Engineer: This site on YyaC, a spore protease from Eubacteriales, mixes greasy methionines with charged side chains and exposed backbone. A binder has to cover the nonpolar parts without leaving buried polar groups unpaired.

The target sequence is: MYTDVSTKPSTVYIPIESDNYLSSFCNQLQPYLETLLPLHNHELVIVCIGTDRATGDSLGPLVGYKLHPLNYENVSFYGNLDEPVHAKNLEDTLKLIQEKHPKALVIAIDACLGAPHNIGCVTIGEGAIYPGAGVKKNLPPIGHLHITGIVNFSSMMNMVVLQNTRLSLVMKMADNIAMGIKHCLWRYYKKYS

The starting minibinder, 63 residues long, is: MSPKFKSPEDALRYLQEQSRRATRAARRHGPYGEQDGIPPILASSFYLDDEELEALRALIASR

The two are predicted to dock like this:
């Protein structure tokens, strides 16, 4: 059961172009890992949500692609370019995760459409997200933590915006999110090697 | 026109409803809480099958 938080602190936006991006990313994520992973048997599941059917939706699959080579016994990855996690298979994916990793901490990763001045920013926070909300009314939440990347602005025609999102930005954001995750996983799990 | 939609207007209406649904969900559940404007909306709020995607691309091309 994932926590649904009704009140949240102000979101910290981390621009991928900032000089201190990596330290900022890790300062946001590492405390959650240090605090929460011991409560979850040191087991982690990362779920990268999205498909390559629109460039603006490809952030998750690209992060999953870049994280796929990692080999930590306690870390499992779901969602990539070949085997995406999306609205039509989300419920089955959640059942599989619960069956295989019943104690694991879950981080959900997804692209966002947001305010224009936040384009190119990464966010990290506590709480679940609700993928597929345009498709189904009663969607299961996913994640104890979430990581998002703001890839474009939100509008009345969000699907047009997603189709027209610049791949170069999405690739840069995926590189930066994967880099931050790799660093935090190395810091946490090096004490177990 | 995709066989699923009877007209370009039918396709546009369908796609707009998906966006409205995603916006309502972001306001209700959003851990990413934008306060004064359209809330941040997850890209994964949308999944188009092949017919829906063809209709969207046709609408983009028809301007």
């Amino acid at each position: 059961m994932y926590t649904d938080v009704s009140t949240k602190p102000s979101t910290v936006y981390i621009p991928i172009e900032s000089d201190n991006y990596l330290s900022s990313f890790c300062n946001q994520l590492q405390p959650y890992l240090e605090t929460l992973l011991p409560l979850h048997n040191h087991e982690l599941v990362i779920v990268c949500i999205g498909t390559d059917r629109a460039t603006g939706d490809s952030l998750g699959p690209l992060v999953g692609y870049k994280l796929h080579p990692l080999n930590y016994e306690n870390v499992s990855f779901y969602g990539n370019l070949d085997e995406p996690v999306h609205a039509k298979n989300l419920e089955d994916t959640l059942k599989l995760i619960q069956e295989k990793h019943p104690k694991a901490l879950v981080i959900a990763i997804d692209a966002c459409l947001g305010a224009p001045h936040n384009i190119g920013c990464v966010t990290i926070g506590e709480g679940a997200i609700y993928p597929g909300a345009g498709v189904k009314k009663n969607l299961p939440p996913i994640g104890h933590l979430h990581i998002t990347g703001i890839v474009n602005f939100s509008s009345m025609m969000n699907m047009v915006v997603l189709q027209n999102t610049r791949l170069s930005l999405v690739m840069k954001m995926a590189d930066n999110i994967a880099m931050g995750i790799k660093h935090c996983l190395w810091r946490y799990y090096k004490k177990y090697s | 026109m995709s066989p699923k939609f009877k007209s370009p207007e039918d396709a546009l209406r369908y796609l707009q409803e998906q966006s409205r649904r995603a916006t309502r969900a972001a306001r209700r559940h959003g851990p990413y809480g934008e306060q004064d404007g359209i809330p941040p909306i997850l890209a994964s709020s949308f999944y188009l099958d092949d017919e829906e995607l063809e209709a969207l691309r046709a609408l983009i091309a028809s301007r």

Analyst: All structures and binding effects here are predictions, not measurements, and may be mistaken. Two binder helices flank a long loop, which forms backbone hydrogen bonds with target A111, L113, G132 and G134.

Engineer: What do the binder mutations Q18N and Y47Q do?

Analyst: Computed binding goes down. In the loop, Y47 lies against target T51, R53, H86 and K88. Glutamine keeps only H86 of these, though it hydrogen-bonds to D57 and the A87 backbone. In the first helix, Q18N shifts a hydrogen bond from the backbone of target V135 to G134. Losing the broad ring may be the cost, but neither mutation is isolated.

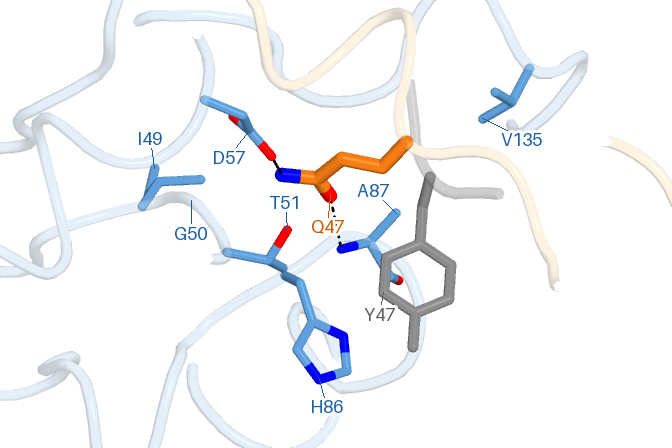
Y47Q near target T51, D57, H86 and A87, with the old side chain gray, the new one orange and target residues blue. Dashes in these pictures mark polar contacts in a single prediction; the discussion ignores those that don't recur across predictions.

Engineer: What about I41V in the loop?

Analyst: It is predicted to be neutral, so the start remains the current lead. Either residue pairs with target L113 backbone to backbone, which probably makes the missing carbon unimportant.

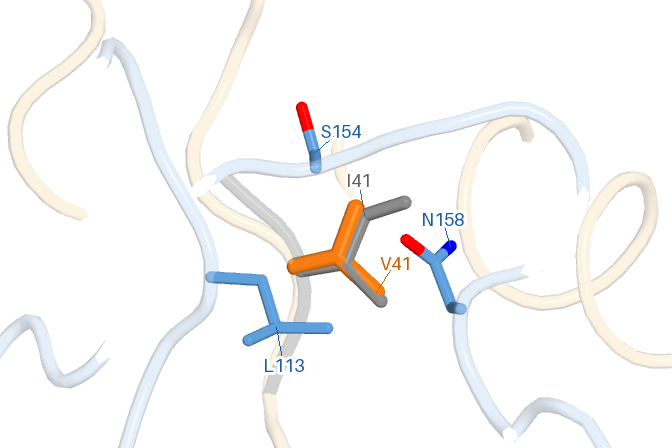
I41V beside target L113, S154 and N158.

Engineer: And Q18S with R21Y, both in the first helix?

Analyst: That variant is predicted to bind worse. Serine loses the hydrogen bond to target V135 and hardly reaches M159. Tyrosine still covers target A133 and G134 and adds K136, but lacks arginine's bond to the G134 backbone. The added surface may not repay the lost bonds.

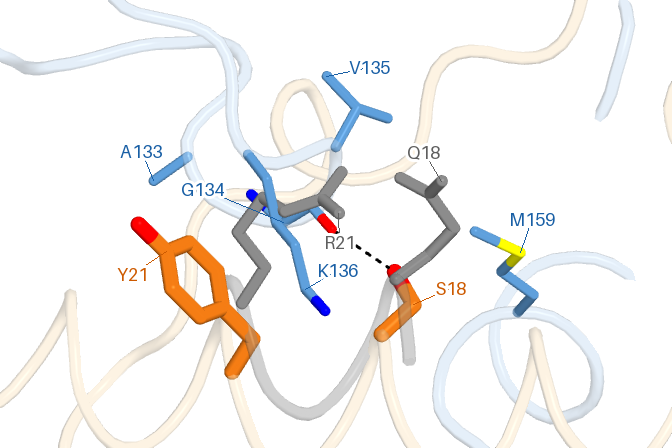
Q18S and R21Y with target A133 through K136 and M159.

Engineer: How does F46I with D50Q fare?

Analyst: Computed binding goes down sharply. Loop residue F46 ordinarily rests against target N158, M159 and L162, while D50, in the second helix, forms a salt bridge with target R53. Isoleucine changes the shape and glutamine removes the charge, but the variant has no reliable placement to show which matters.

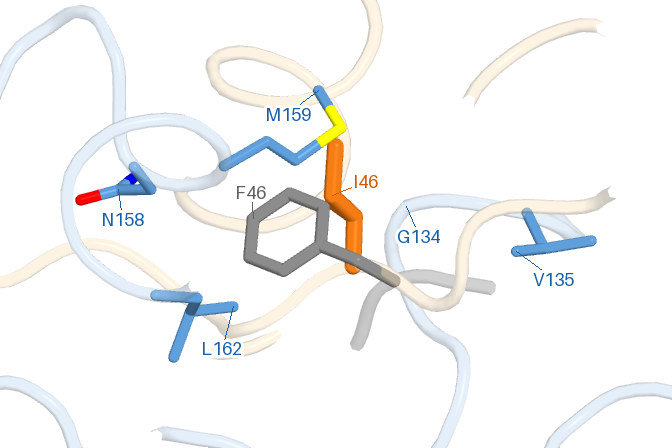
F46I near target N158, M159 and L162, with the variant laid onto the earlier design's pose.

Engineer: What happens with A43H alone?

Analyst: It is predicted to be strongly deleterious. This loop alanine nestles among target D57, A111 and L162, its backbone bonded to A111. With histidine, the binding arrangement becomes uncertain, suggesting too little room for a ring.

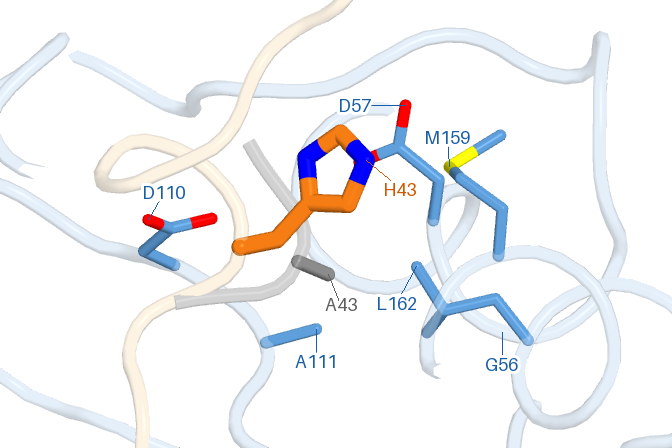
A43H among target D57, D110, A111 and L162.

Engineer: Suppose R21E, S45A and F46L come together?

Analyst: Predicted binding is far worse. In the current lead, R21 and S45 both hydrogen-bond to the target's G134 backbone, and F46 meets the M159 patch. The variant cannot be placed with confidence, so its contacts cannot identify a culprit.

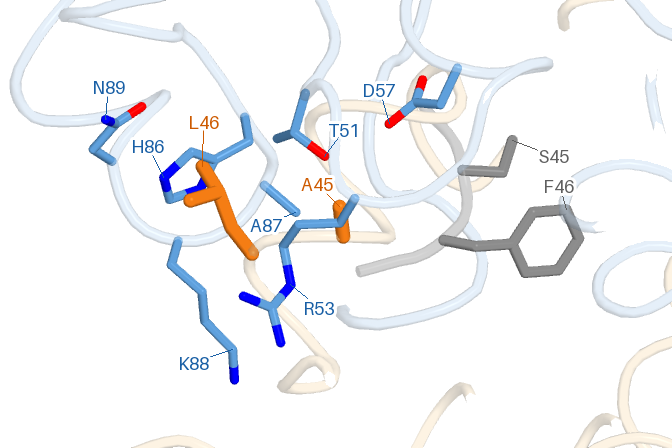
F46L and S45A, with the variant laid onto the earlier design's pose and target T51, R53, D57 and H86 drawn.

Engineer: What of L48A with L56E?

Analyst: Computed binding drops steeply. Both leucines, one in the loop and one in the second helix, cover target M159, and L56 also meets target Q163. No dependable complex emerges. Shrinking one and charging the other plausibly strips the methionine of its nonpolar cover.

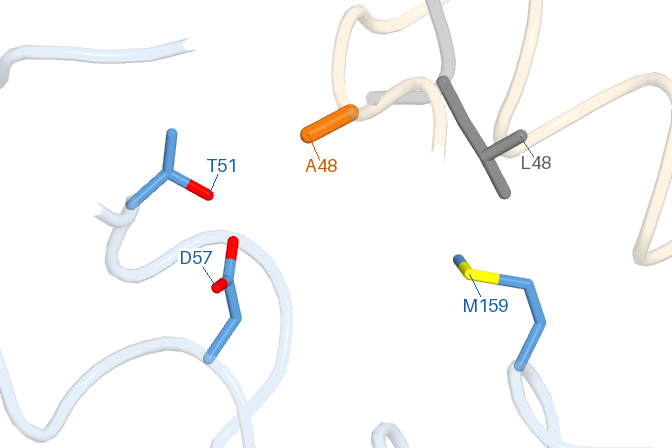
L48A with target T51, D57 and M159.

Engineer: And R21W, D50G and L53V?

Analyst: Together they are predicted to be highly deleterious. They remove the side chains that bond to target G134 and R53, while binder L53 only grazes the target to begin with. Glycine may also loosen the second helix, though the new arrangement is too uncertain to tell.

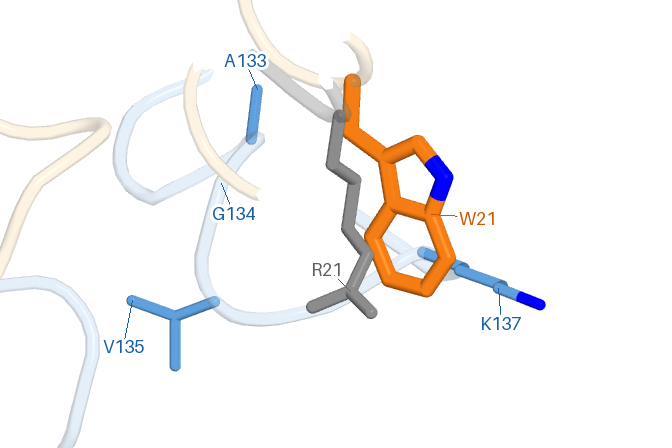
R21W near target A133, G134, V135 and K137.

Engineer: How about P40Q and L42P in the loop?

Analyst: Computed binding goes up, and this becomes the current lead. Where P40 only skims the surface, glutamine reaches target C112 and I150 and hydrogen-bonds to T148. L42P gives up target D110 and Y130, keeps I129 and adds C112. Glutamine's reach could help, as could proline's stiffness, but their effects are not separated.

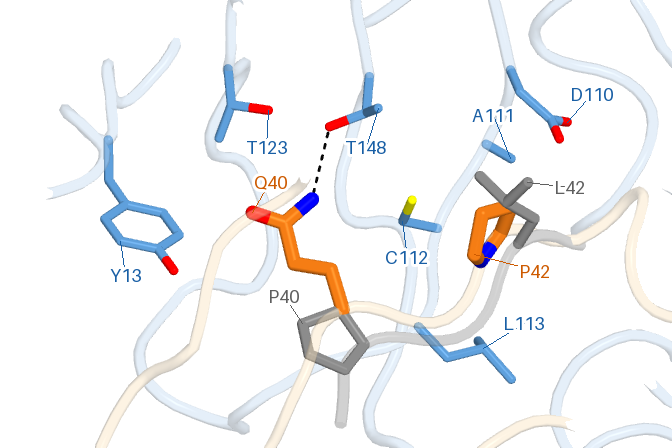
P40Q and L42P with target D110, C112, T123 and T148.

Engineer: What follows from adding Q18R, P31G and Q35T?

Analyst: The variant is predicted to bind better, so all three carry forward. Arginine retains contact with target G134, V135 and M159 and adds a bond to the G134 backbone. In the loop, threonine stays against target A115 and H117 and gains a hydrogen bond to N118, while glycine largely withdraws from H146. The new polar pairings may outweigh that loss.

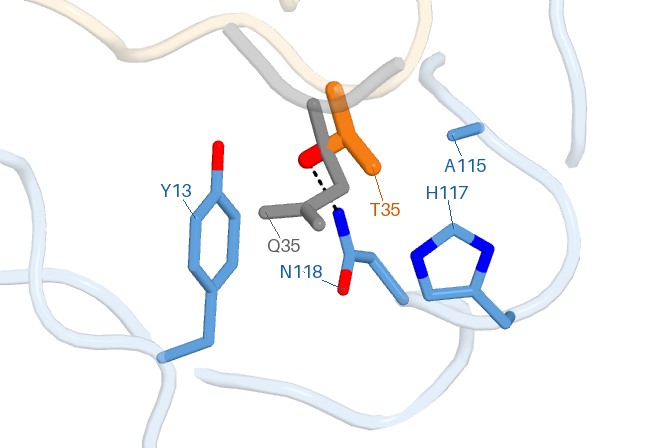
Q35T beside target A115, H117 and N118.

Engineer: And Q16V with A22L, in the first helix?

Analyst: Computed binding goes down. Valine keeps glutamine's contact with target M157, and leucine presses on G134, which alanine merely brushes. Binder R18 loses its bond to that glycine, so crowding is possible, although contacts also shift elsewhere.

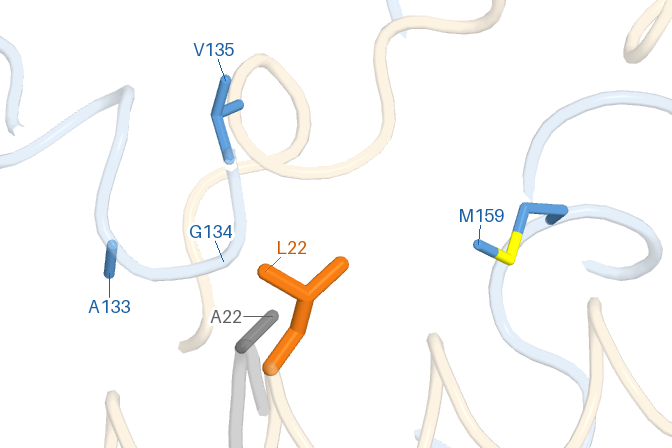
A22L near target A133, G134, V135 and M159.

Engineer: What does F46L do by itself?

Analyst: It is predicted to be beneficial and joins the current lead. Leucine touches target N158, M159 and L162 just as phenylalanine does, while binder S19 and T23 gain hydrogen bonds to N158. A smaller side chain may let the first helix settle there. Its earlier poor showing involves other mutations and a different background.

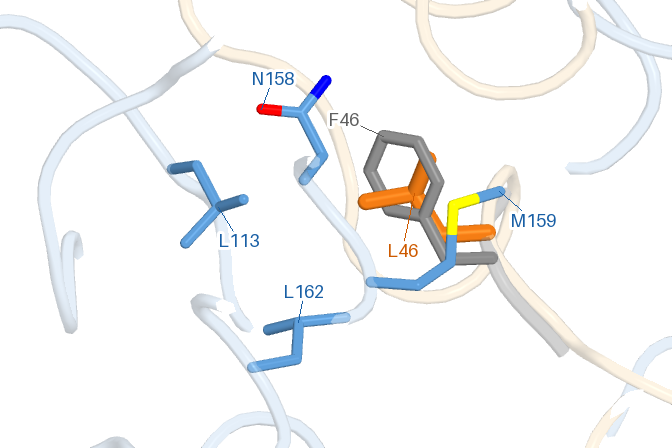
F46L among target L113, N158, M159 and L162.

Engineer: How does A43W compare with the current lead?

Analyst: It is predicted to bind much worse. Tryptophan keeps alanine's contacts and adds target G56, but binder Q16 leaves target M157, and binder S19 loses its bonds to the M156 and N158 backbone. As with histidine, bulk seems the problem, here accommodated at the first helix's expense.

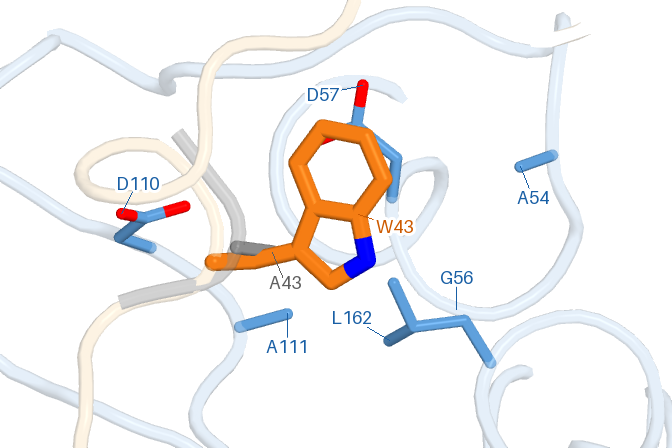
A43W among target G56, D57, A111 and L162.

Engineer: What about G33I, L48K and L56Y?

Analyst: Computed binding falls a long way. Isoleucine gives the loop firmer contact with target T11. Lysine, however, abandons leucine's partners, target R53 and M159, for A87 and K88, while tyrosine keeps M159 but loses Q163. The new bonds to target N158 also disappear. A charge at binder position 48 may pull the loop out of place.

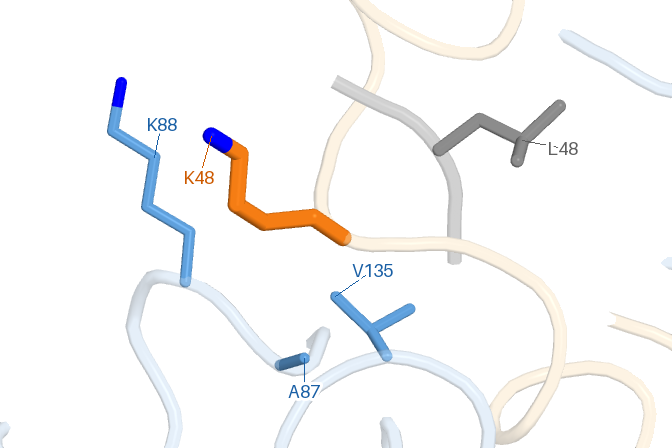
L48K near target A87, K88 and V135, with the old binder laid onto the new pose.

Engineer: And R21E, R24E and H29K, along the first helix?

Analyst: Predicted binding is essentially unchanged, and the current lead stays. By now binder position 21 scarcely meets the target, position 24 has no lasting contact, and lysine rests on target Y130 as histidine does. That probably explains why reversing the charges is tolerated.

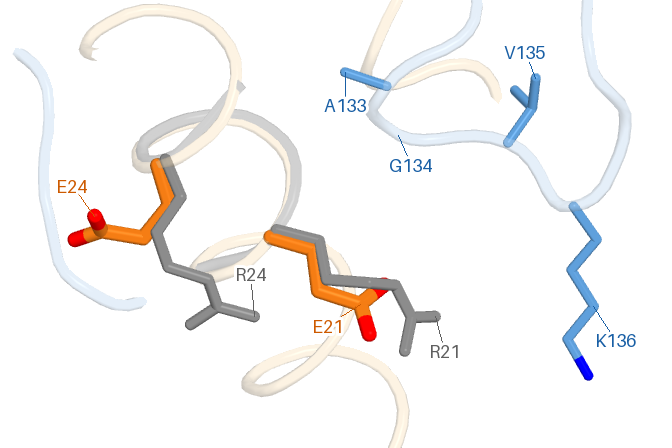
R21E and R24E with target A133 through K136.

Engineer: Which design comes out best overall?

Analyst: The one carrying Q18R, P31G, Q35T, P40Q, L42P and F46L, which is predicted to bind far better than the start, with a confidently modelled interface.

Its sequence is: MSPKFKSPEDALRYLQERSRRATRAARRHGGYGETDGIPQIPASSLYLDDEELEALRALIASR

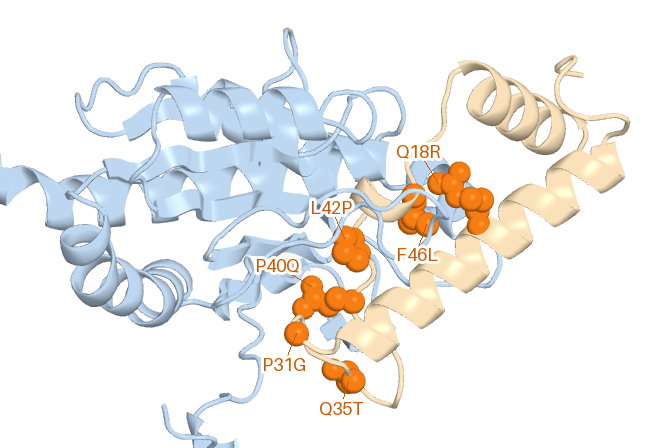
The whole final complex, with the target pale blue, the binder pale orange and side chains that differ from the start as orange spheres.

Engineer: So what does this target want from a binder?

Analyst: The predictions favor a loop whose backbone pairs with target A111 and L113, with a small alanine at binder position 43 and leucine over phenylalanine at 46. Those side-chain preferences rest on single mutations.

Less directly, grouped mutations support nonpolar L48 and L56 over target M159, aromatic Y47 beside target H86 and K88, and acidic D50 opposite target R53. They also favor polar side chains that reach a partner, such as T35 to target N118 and Q40 to target T148, alongside binder R18 and P42.

The predictions argue against rings at binder position 43, charges replacing those leucines, and shorter side chains at 18.